The target is the bacterial thiamine biosynthesis protein ThiS.

Target sequence: MKVRVLKLGHAAKEVEVGAGTTVEEALQASGIEQDGYSVTVNGVGANLSASTREGDVIALVPKVEGGN

Starting antibody Fv, numbered sequentially along each chain: VH: QVQLVQSGAEVKKPGASVKVSCKASGYSFSDFVISWVRQAPGQGIEWMGWINPEDGDTNYAQKVQGRVTMTTDRSTSTAYMDLRSLRSDDTAVYYCARQIKVRKGDDLVIYGMSVWGQGTTVTVSS VL: DVVMTQSPLSLPVTLGQPASISCRSSQSLVDSDGKNELNWFQQRPGQSPRRLIYKASNRSSGVPDRFSGSGSGTDFTLKISRVEAEDVGFYYCMQDLQEPFTFGGGTKVEIK

Co-folded model of the target and the binder:
Amino acid sequence: MKVRVLKLGHAAKEVEVGAGTTVEEALQASGIEQDGYSVTVNGVGANLSASTREGDVIALVPKVEGGN
Amino acid sequence: QVQLVQSGAEVKKPGASVKVSCKASGYSFSDFVISWVRQAPGQGIEWMGWINPEDGDTNYAQKVQGRVTMTTDRSTSTAYMDLRSLRSDDTAVYYCARQIKVRKGDDLVIYGMSVWGQGTTVTVSS
Amino acid sequence: DVVMTQSPLSLPVTLGQPASISCRSSQSLVDSDGKNELNWFQQRPGQSPRRLIYKASNRSSGVPDRFSGSGSGTDFTLKISRVEAEDVGFYYCMQDLQEPFTFGGGTKVEIK
């Protein structure tokens, strides 16, 4: 199945993975670094342990830092 | 949820064989590689090899080549590791772990070990 | 084979203090895409290994922010910014750049 990994302003990559591949595994297969970013799947925040589905878009969004 | 459940503990004599099972659930069994590793008491972790359930292809670590056979049964989503001619230094906890496989050109690249079985203790003593 | 060397072998730490574990490989772990194929695992007493870090610096699912990985090439570090009681156990680095996949000898983290 095909899953896309998108890091805004940096990278976009499509990976072909097996059914039951987790978000974490898809990120690892993409080679796109997640440090400093939060993860959404199809626009919704997601756990890295969640399974991916055909055509999912995993988007890396900069983390919002807390202020004063 | 992705899960690997292994068979129970085994006690063997030198020269015997052991076959450890690893039942997978929650994913497409043929789409991932199963690796086997072992850990002797109080020691580090040693990779033994992997099997690709899709085609039955295997890659064994040199240290166990000739004594190990890895197989799968796709109808039960189960991987097996058979270790023959057991010696006392084969005493260890044996783990199965799932790895992803990624096509890079003509090559198959294997990495990860994000999902592990609970382990199977094999004791080899005279 | 790629030899993985960890230090220290034993690391007694005080609760709430930082801890640092080193891993050195006998050859570069940089793949053809420029990524470091280095993993860190935690093994709590009586449990299976759990992946903490992949590709040198990426935290796995459910791993607290106090764990971080850094380094490149042949020298890598796992840091725990503030050690908690649940962090007791063994820590292993592993390379998955080339077969046979090889592990470091392990580091035992204990609360003193």

All structures and binding effects here are computed, not measured, and may be mistaken.

## Heavy Y111L

When heavy Y111L is introduced, the predicted complex with the target is much tighter. The starting antibody has no reliable binding pose, whereas this variant does. Yet Leu111, in CDR-H3, only grazes target Gln28, so direct contact explains little. Replacing the bulky ring may instead let the loop settle against the target. This variant becomes the parent sequence.

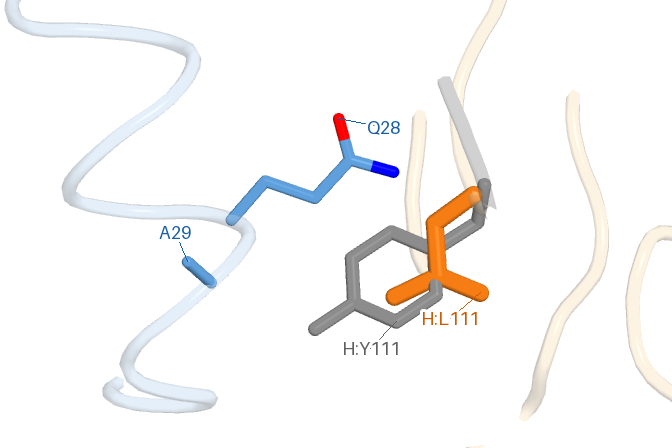
Heavy Y111L near target Gln28 and Ala29, with the old side chain gray, the new one orange and target residues blue. The close-ups each come from a single predicted structure, whose polar contacts are dashed; the text follows the consensus of the predictions, so the two can differ.

## Light S60E

When you put light S60E into the binder, predicted affinity falls sharply. In the parent, Ser60 of CDR-L2 hydrogen-bonds to target Glu24, but with glutamate the complex cannot be modelled with confidence. A longer, negatively charged side chain is probably a poor substitute for a small hydroxyl beside the target's carboxylate.

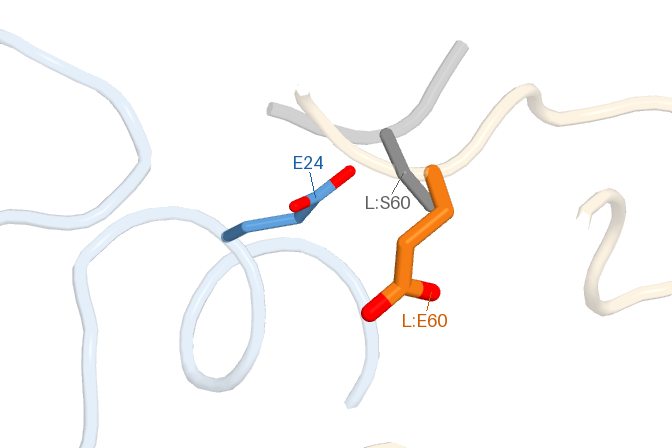
Light S60E beside target Glu24.

## Heavy G112D

For heavy G112D, the affinity prediction is a steep decline from the parent sequence. Gly112 in CDR-H3 lightly brushes target Gln28, and aspartate leaves no dependable pose. Glycine takes up little room and allows unusual backbone angles, either of which the loop may need here.

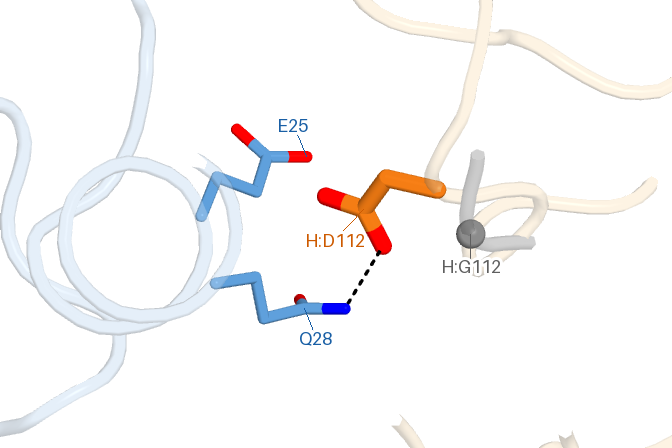
Heavy G112D near target Glu25 and Gln28.

## Light Y54Q

The light Y54Q variant is predicted to be a worse binder than the parent. Framework residue Tyr54 lies against target Glu24 and Gln28 and hydrogen-bonds to Gln34. Glutamine keeps only the Gln28 contact, suggesting that a flexible amide covers this helix less well than a flat ring.

Elsewhere, light Asp33 gains a salt bridge to target Lys13, but heavy Tyr27 and Arg98 lose target Gly20, and light Ser61 loses its hydrogen bond to target Asn47.

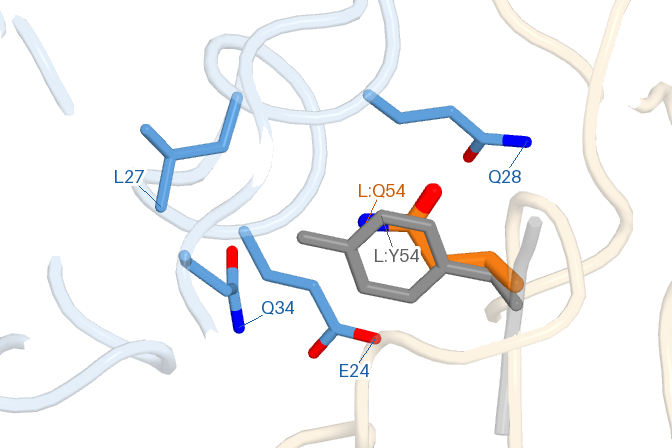
Light Y54Q with target Glu24, Leu27, Gln28 and Gln34.

## Light S61L

With light S61L, the binder is expected to bind more weakly than the parent. Ser61 in CDR-L2 hydrogen-bonds to target Asn47 and the Ser49 backbone, and rests against Leu48 and Ser49. Leucine retains only the Leu48 contact and a backbone hydrogen bond to target Glu24, so this loop appears to suit a small polar residue.

Heavy Arg103 and light Asp33 reach target Glu16 and Lys13 respectively, while the heavy chain loses contacts with target Ala19 and Gly20.

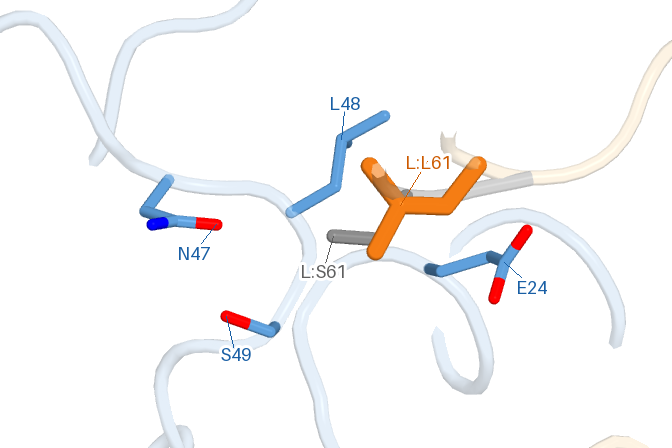
Light S61L with target Glu24, Asn47, Leu48 and Ser49.

## Light F101Y

When light F101Y is introduced, the modelled complex is about as tight as before. Neither ring at this CDR-L3 position touches the target consistently, so the added hydroxyl has no evident partner there. The parent keeps phenylalanine.

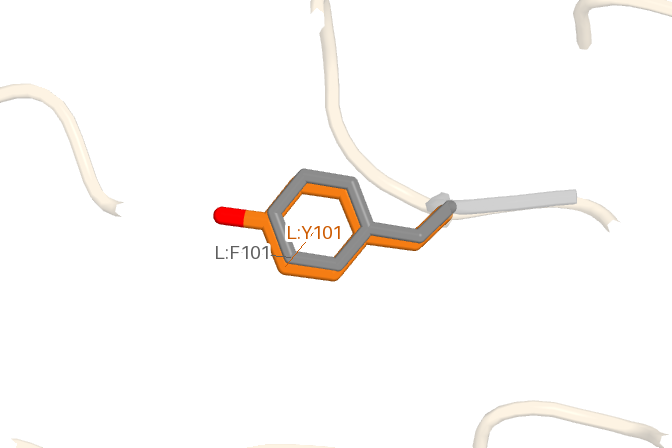
Light F101Y, with no target residue close enough to be drawn.

## Light S57A

When you put light S57A into the binder, predicted affinity roughly holds. Ser57 in CDR-L2 just skims target Glu33, and alanine just skims target Asp35. The hydroxyl seems to contribute little, and the parent stays unchanged.

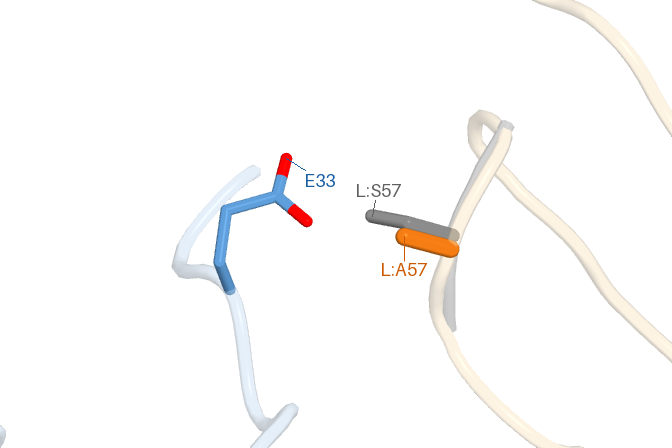
Light S57A near target Glu33.

## Heavy R98K

Heavy R98K brings a large decline in computed affinity. Arg98 in CDR-H3 forms a salt bridge with target Glu25 and a hydrogen bond to the target's Gly20 backbone. Lysine preserves the charge, yet no reliable pose emerges. Arginine's longer reach and branched guanidinium group are probably needed to engage both partners at once.

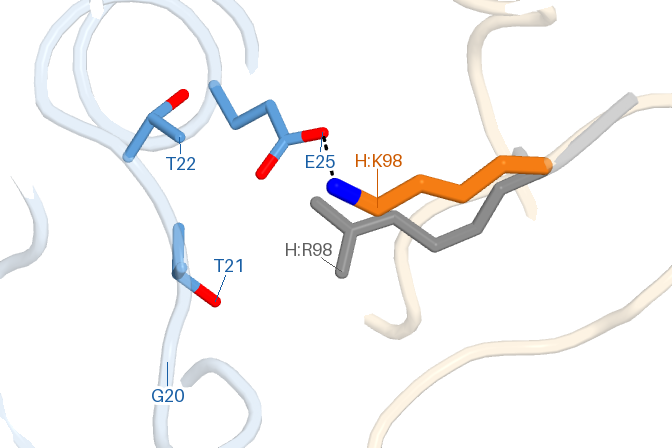
Heavy R98K with target Gly20, Thr21, Thr22 and Glu25.

## Heavy G112Q

The heavy G112Q variant is predicted to be a far worse binder than the parent. The faint contact of Gly112 with target Gln28 again gives way to an uncertain pose. Because neutral glutamine fares as poorly as aspartate, crowding or backbone geometry is a likelier cause than charge alone.

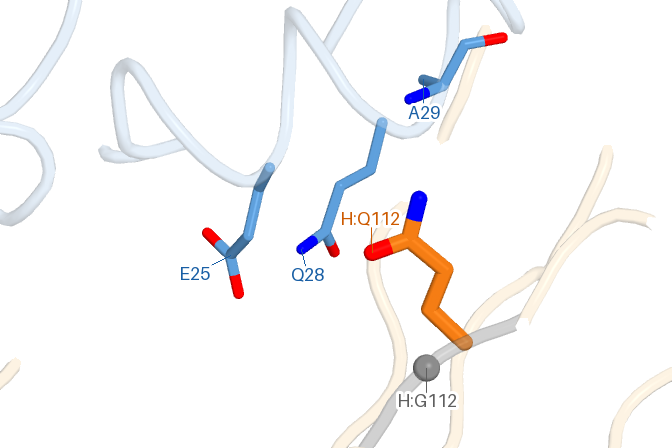
Heavy G112Q near target Glu25, Gln28 and Ala29.

## Light Y54I

With light Y54I, modelled binding is weaker than the parent's. Isoleucine still meets target Glu24 and Gln28, but cannot hydrogen-bond to Gln34. Heavy Tyr27 and Arg98 lose target Gly20, and heavy Ile100 loses target Gln28, although heavy Ser114 gains packing on target Glu25 and light Asp33 pairs with target Lys13.

As with glutamine, removing the ring seems to shift the wider interface. Hydrophobicity alone does not appear sufficient.

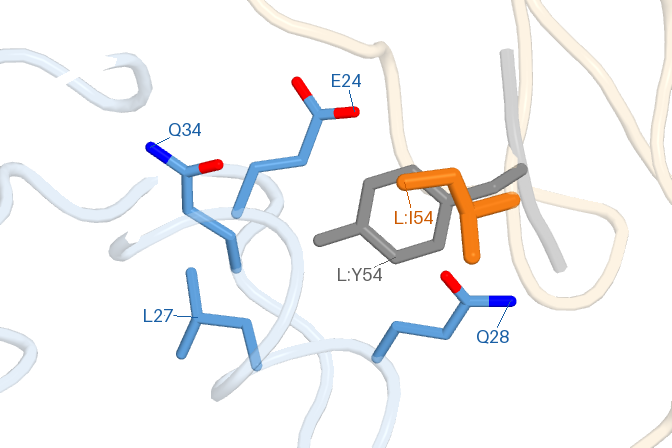
Light Y54I with target Glu24, Leu27, Gln28 and Gln34.

## Heavy S114Y and light Y54F

When heavy S114Y and light Y54F are introduced together, the predicted complex is weaker. In CDR-H3, Tyr114 trades serine's hydrogen bond to target Glu25 for packing against Glu24 and Glu25. Light Phe54 keeps the ring contacts with target Glu24 and Gln28 but drops the bond to Gln34. Light Ser61 also loses its bond to the target's Ser49 backbone.

The lost hydrogen bonds may outweigh the added packing, but this variant cannot separate the two mutations.

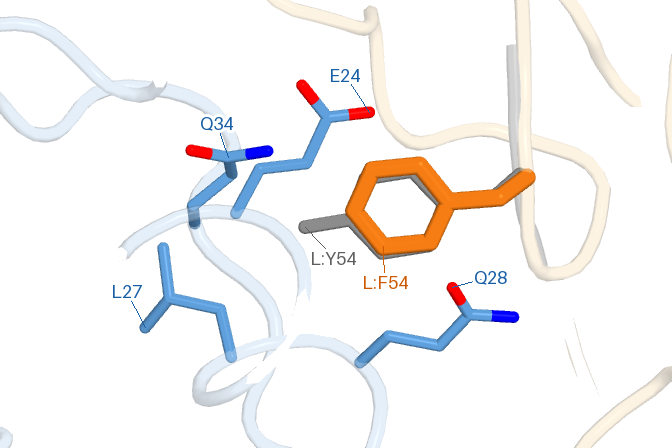
Light Y54F with target Glu24, Leu27, Gln28 and Gln34.

## Heavy P53A and light Y54F

When you put heavy P53A and light Y54F into the binder, predicted affinity rises. Heavy position 53, in CDR-H2, has no lasting target contact as either proline or alanine. Light Phe54 again covers target Glu24 and Gln28 without bonding to Gln34.

The contacts do not explain the gain, and neither mutation can be credited alone. The Gln34 bond is apparently dispensable in this combination, which casts some suspicion on heavy S114Y in the previous variant. Both heavy P53A and light Y54F enter the parent sequence.

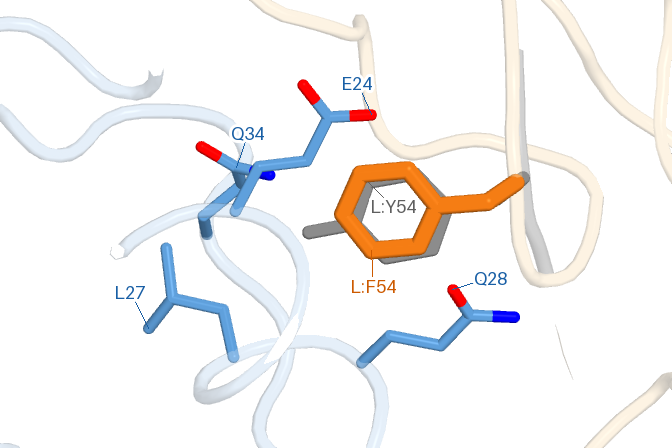
Light Y54F beside target Glu24, Leu27, Gln28 and Gln34.

## Heavy F32N and light N58H

For heavy F32N with light N58H, the affinity prediction is a large decline from the parent. Heavy Phe32 in CDR-H1 covers target Gly18, Ala19 and Thr21, whereas asparagine only hydrogen-bonds to Thr21. Light Asn58 in CDR-L2 hydrogen-bonds to target Glu33 and the Gln34 backbone and lies against Gln34, while histidine merely rests on Glu33.

Heavy Ser28 and Asp31 also lose their hydrogen bonds to target Ala19, though Asp31 now packs there and heavy Arg103 reaches target Glu16. Either mutation, or both, could be responsible.

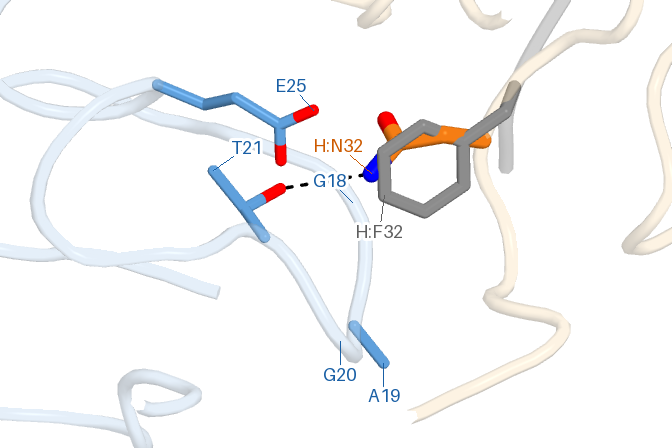
Heavy F32N with target Gly18, Ala19, Gly20, Thr21 and Glu25.

## Heavy R98E

The heavy R98E variant is modelled as a much worse binder than the parent, with no trustworthy pose. Glutamate cannot donate arginine's hydrogen bond to target Gly20, and it would repel target Glu25. Together with the lysine result, this suggests that both charge and shape matter.

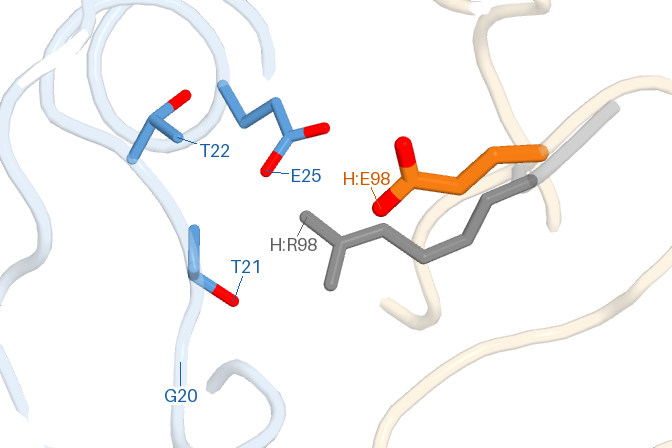
Heavy R98E with target Gly20, Thr21, Thr22 and Glu25.

## Light R59F

With light R59F, the binder is expected to bind far more strongly than the parent. Arg59 in CDR-L2 hydrogen-bonds to target Gln34 through its own backbone, but its positive side chain sits near target Lys63. Phenylalanine keeps the backbone bond and removes that like-charge pairing, while light Phe54 gains contact with target Leu27.

Relief of repulsion is a plausible cause, although whether the ring itself matters is untested. This variant becomes the parent sequence.

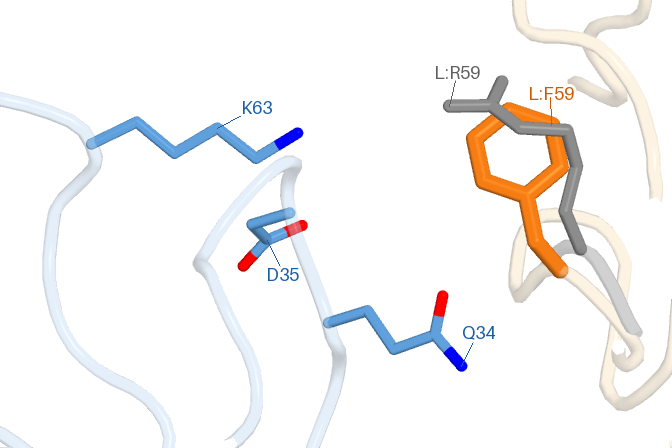
Light R59F with target Gln34, Asp35 and Lys63.

## Heavy Y27Q and heavy L111A

When heavy Y27Q and heavy L111A are introduced, the predicted complex is much weaker. Tyr27 in CDR-H1 lies on target Gly20, a contact glutamine does not sustain. Ala111, like leucine, only grazes target Gln28. Heavy Ser28 loses its backbone bond to target Ala19, heavy Phe32 loses target Gly18, and light Phe54 loses target Leu27.

The changes suggest a loosened CDR-H1, but an indirect effect of Ala111 cannot be excluded.

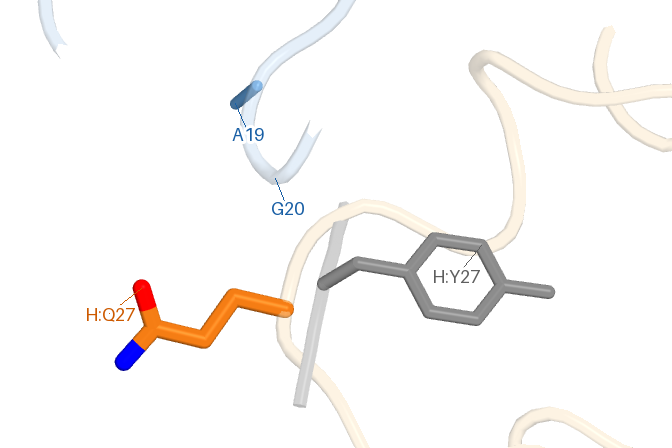
Heavy Y27Q beside target Ala19 and Gly20.

## Light S60Y

When you put light S60Y into the binder, computed affinity falls steeply. Tyrosine replaces serine's hydrogen bond to target Glu24 with packing, and bonds to target Gln28 instead. Meanwhile, heavy Ile100, light Phe54 and light Asn58 lose packing on target Gln28, Glu24 and Gln34 respectively. The large ring probably displaces its neighbors, and, like the glutamate variant, points to a need for a small hydrogen-bond donor.

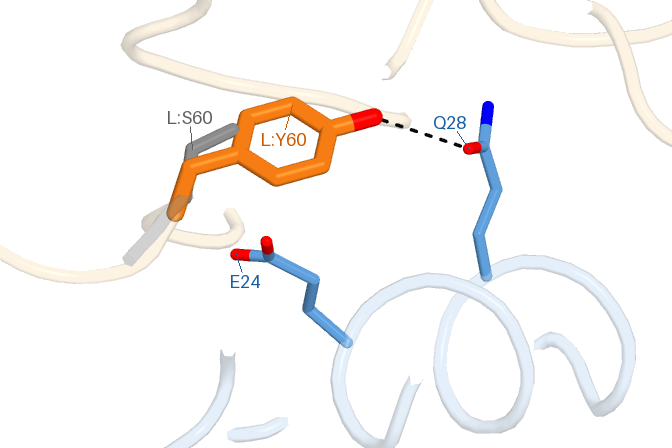
Light S60Y with target Glu24 and Gln28.

## What the predictions favor

The best design carries heavy P53A and Y111L with light Y54F and R59F. It has a confidently modelled interface and is predicted to bind far better than the starting antibody.

Final sequence: VH: QVQLVQSGAEVKKPGASVKVSCKASGYSFSDFVISWVRQAPGQGIEWMGWINAEDGDTNYAQKVQGRVTMTTDRSTSTAYMDLRSLRSDDTAVYYCARQIKVRKGDDLVILGMSVWGQGTTVTVSS VL: DVVMTQSPLSLPVTLGQPASISCRSSQSLVDSDGKNELNWFQQRPGQSPRRLIFKASNFSSGVPDRFSGSGSGTDFTLKISRVEAEDVGFYYCMQDLQEPFTFGGGTKVEIK

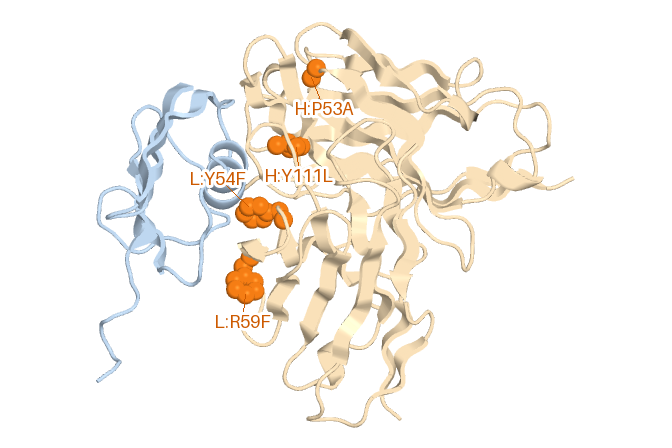
The whole final complex, with the target pale blue, the binder pale orange and side chains that differ from the start shown as orange spheres.

The modelled interface centers on the target helix spanning Glu24 to Ala29. Against its acidic residues, the predictions favor arginine at heavy 98 and small hydroxyl side chains at light 60 and, less certainly, heavy 114. An aromatic ring at light 54 covers the helix alongside heavy Ile100 and Val102. Light Arg51 and Lys35, neither of which was varied, form salt bridges with target Glu24 and Glu33.

On the flanking loops, the predictions favor serine at light 61 for target Asn47 to Ser49, and an uncharged residue such as phenylalanine at light 59, near target Lys63. Paired mutations tentatively support keeping aromatics at heavy 27 and 32 over target Gly18 to Thr21, and asparagine at light 58 for target Glu33 and Gln34.

Within CDR-H3, leucine is preferred to tyrosine at heavy 111, and glycine is preferred at heavy 112, although both scarcely touch the target. The predictions argue against like charges facing each other across the interface, bulky replacements for the hydrogen-bonding serines, and even a conservative lysine in place of heavy Arg98.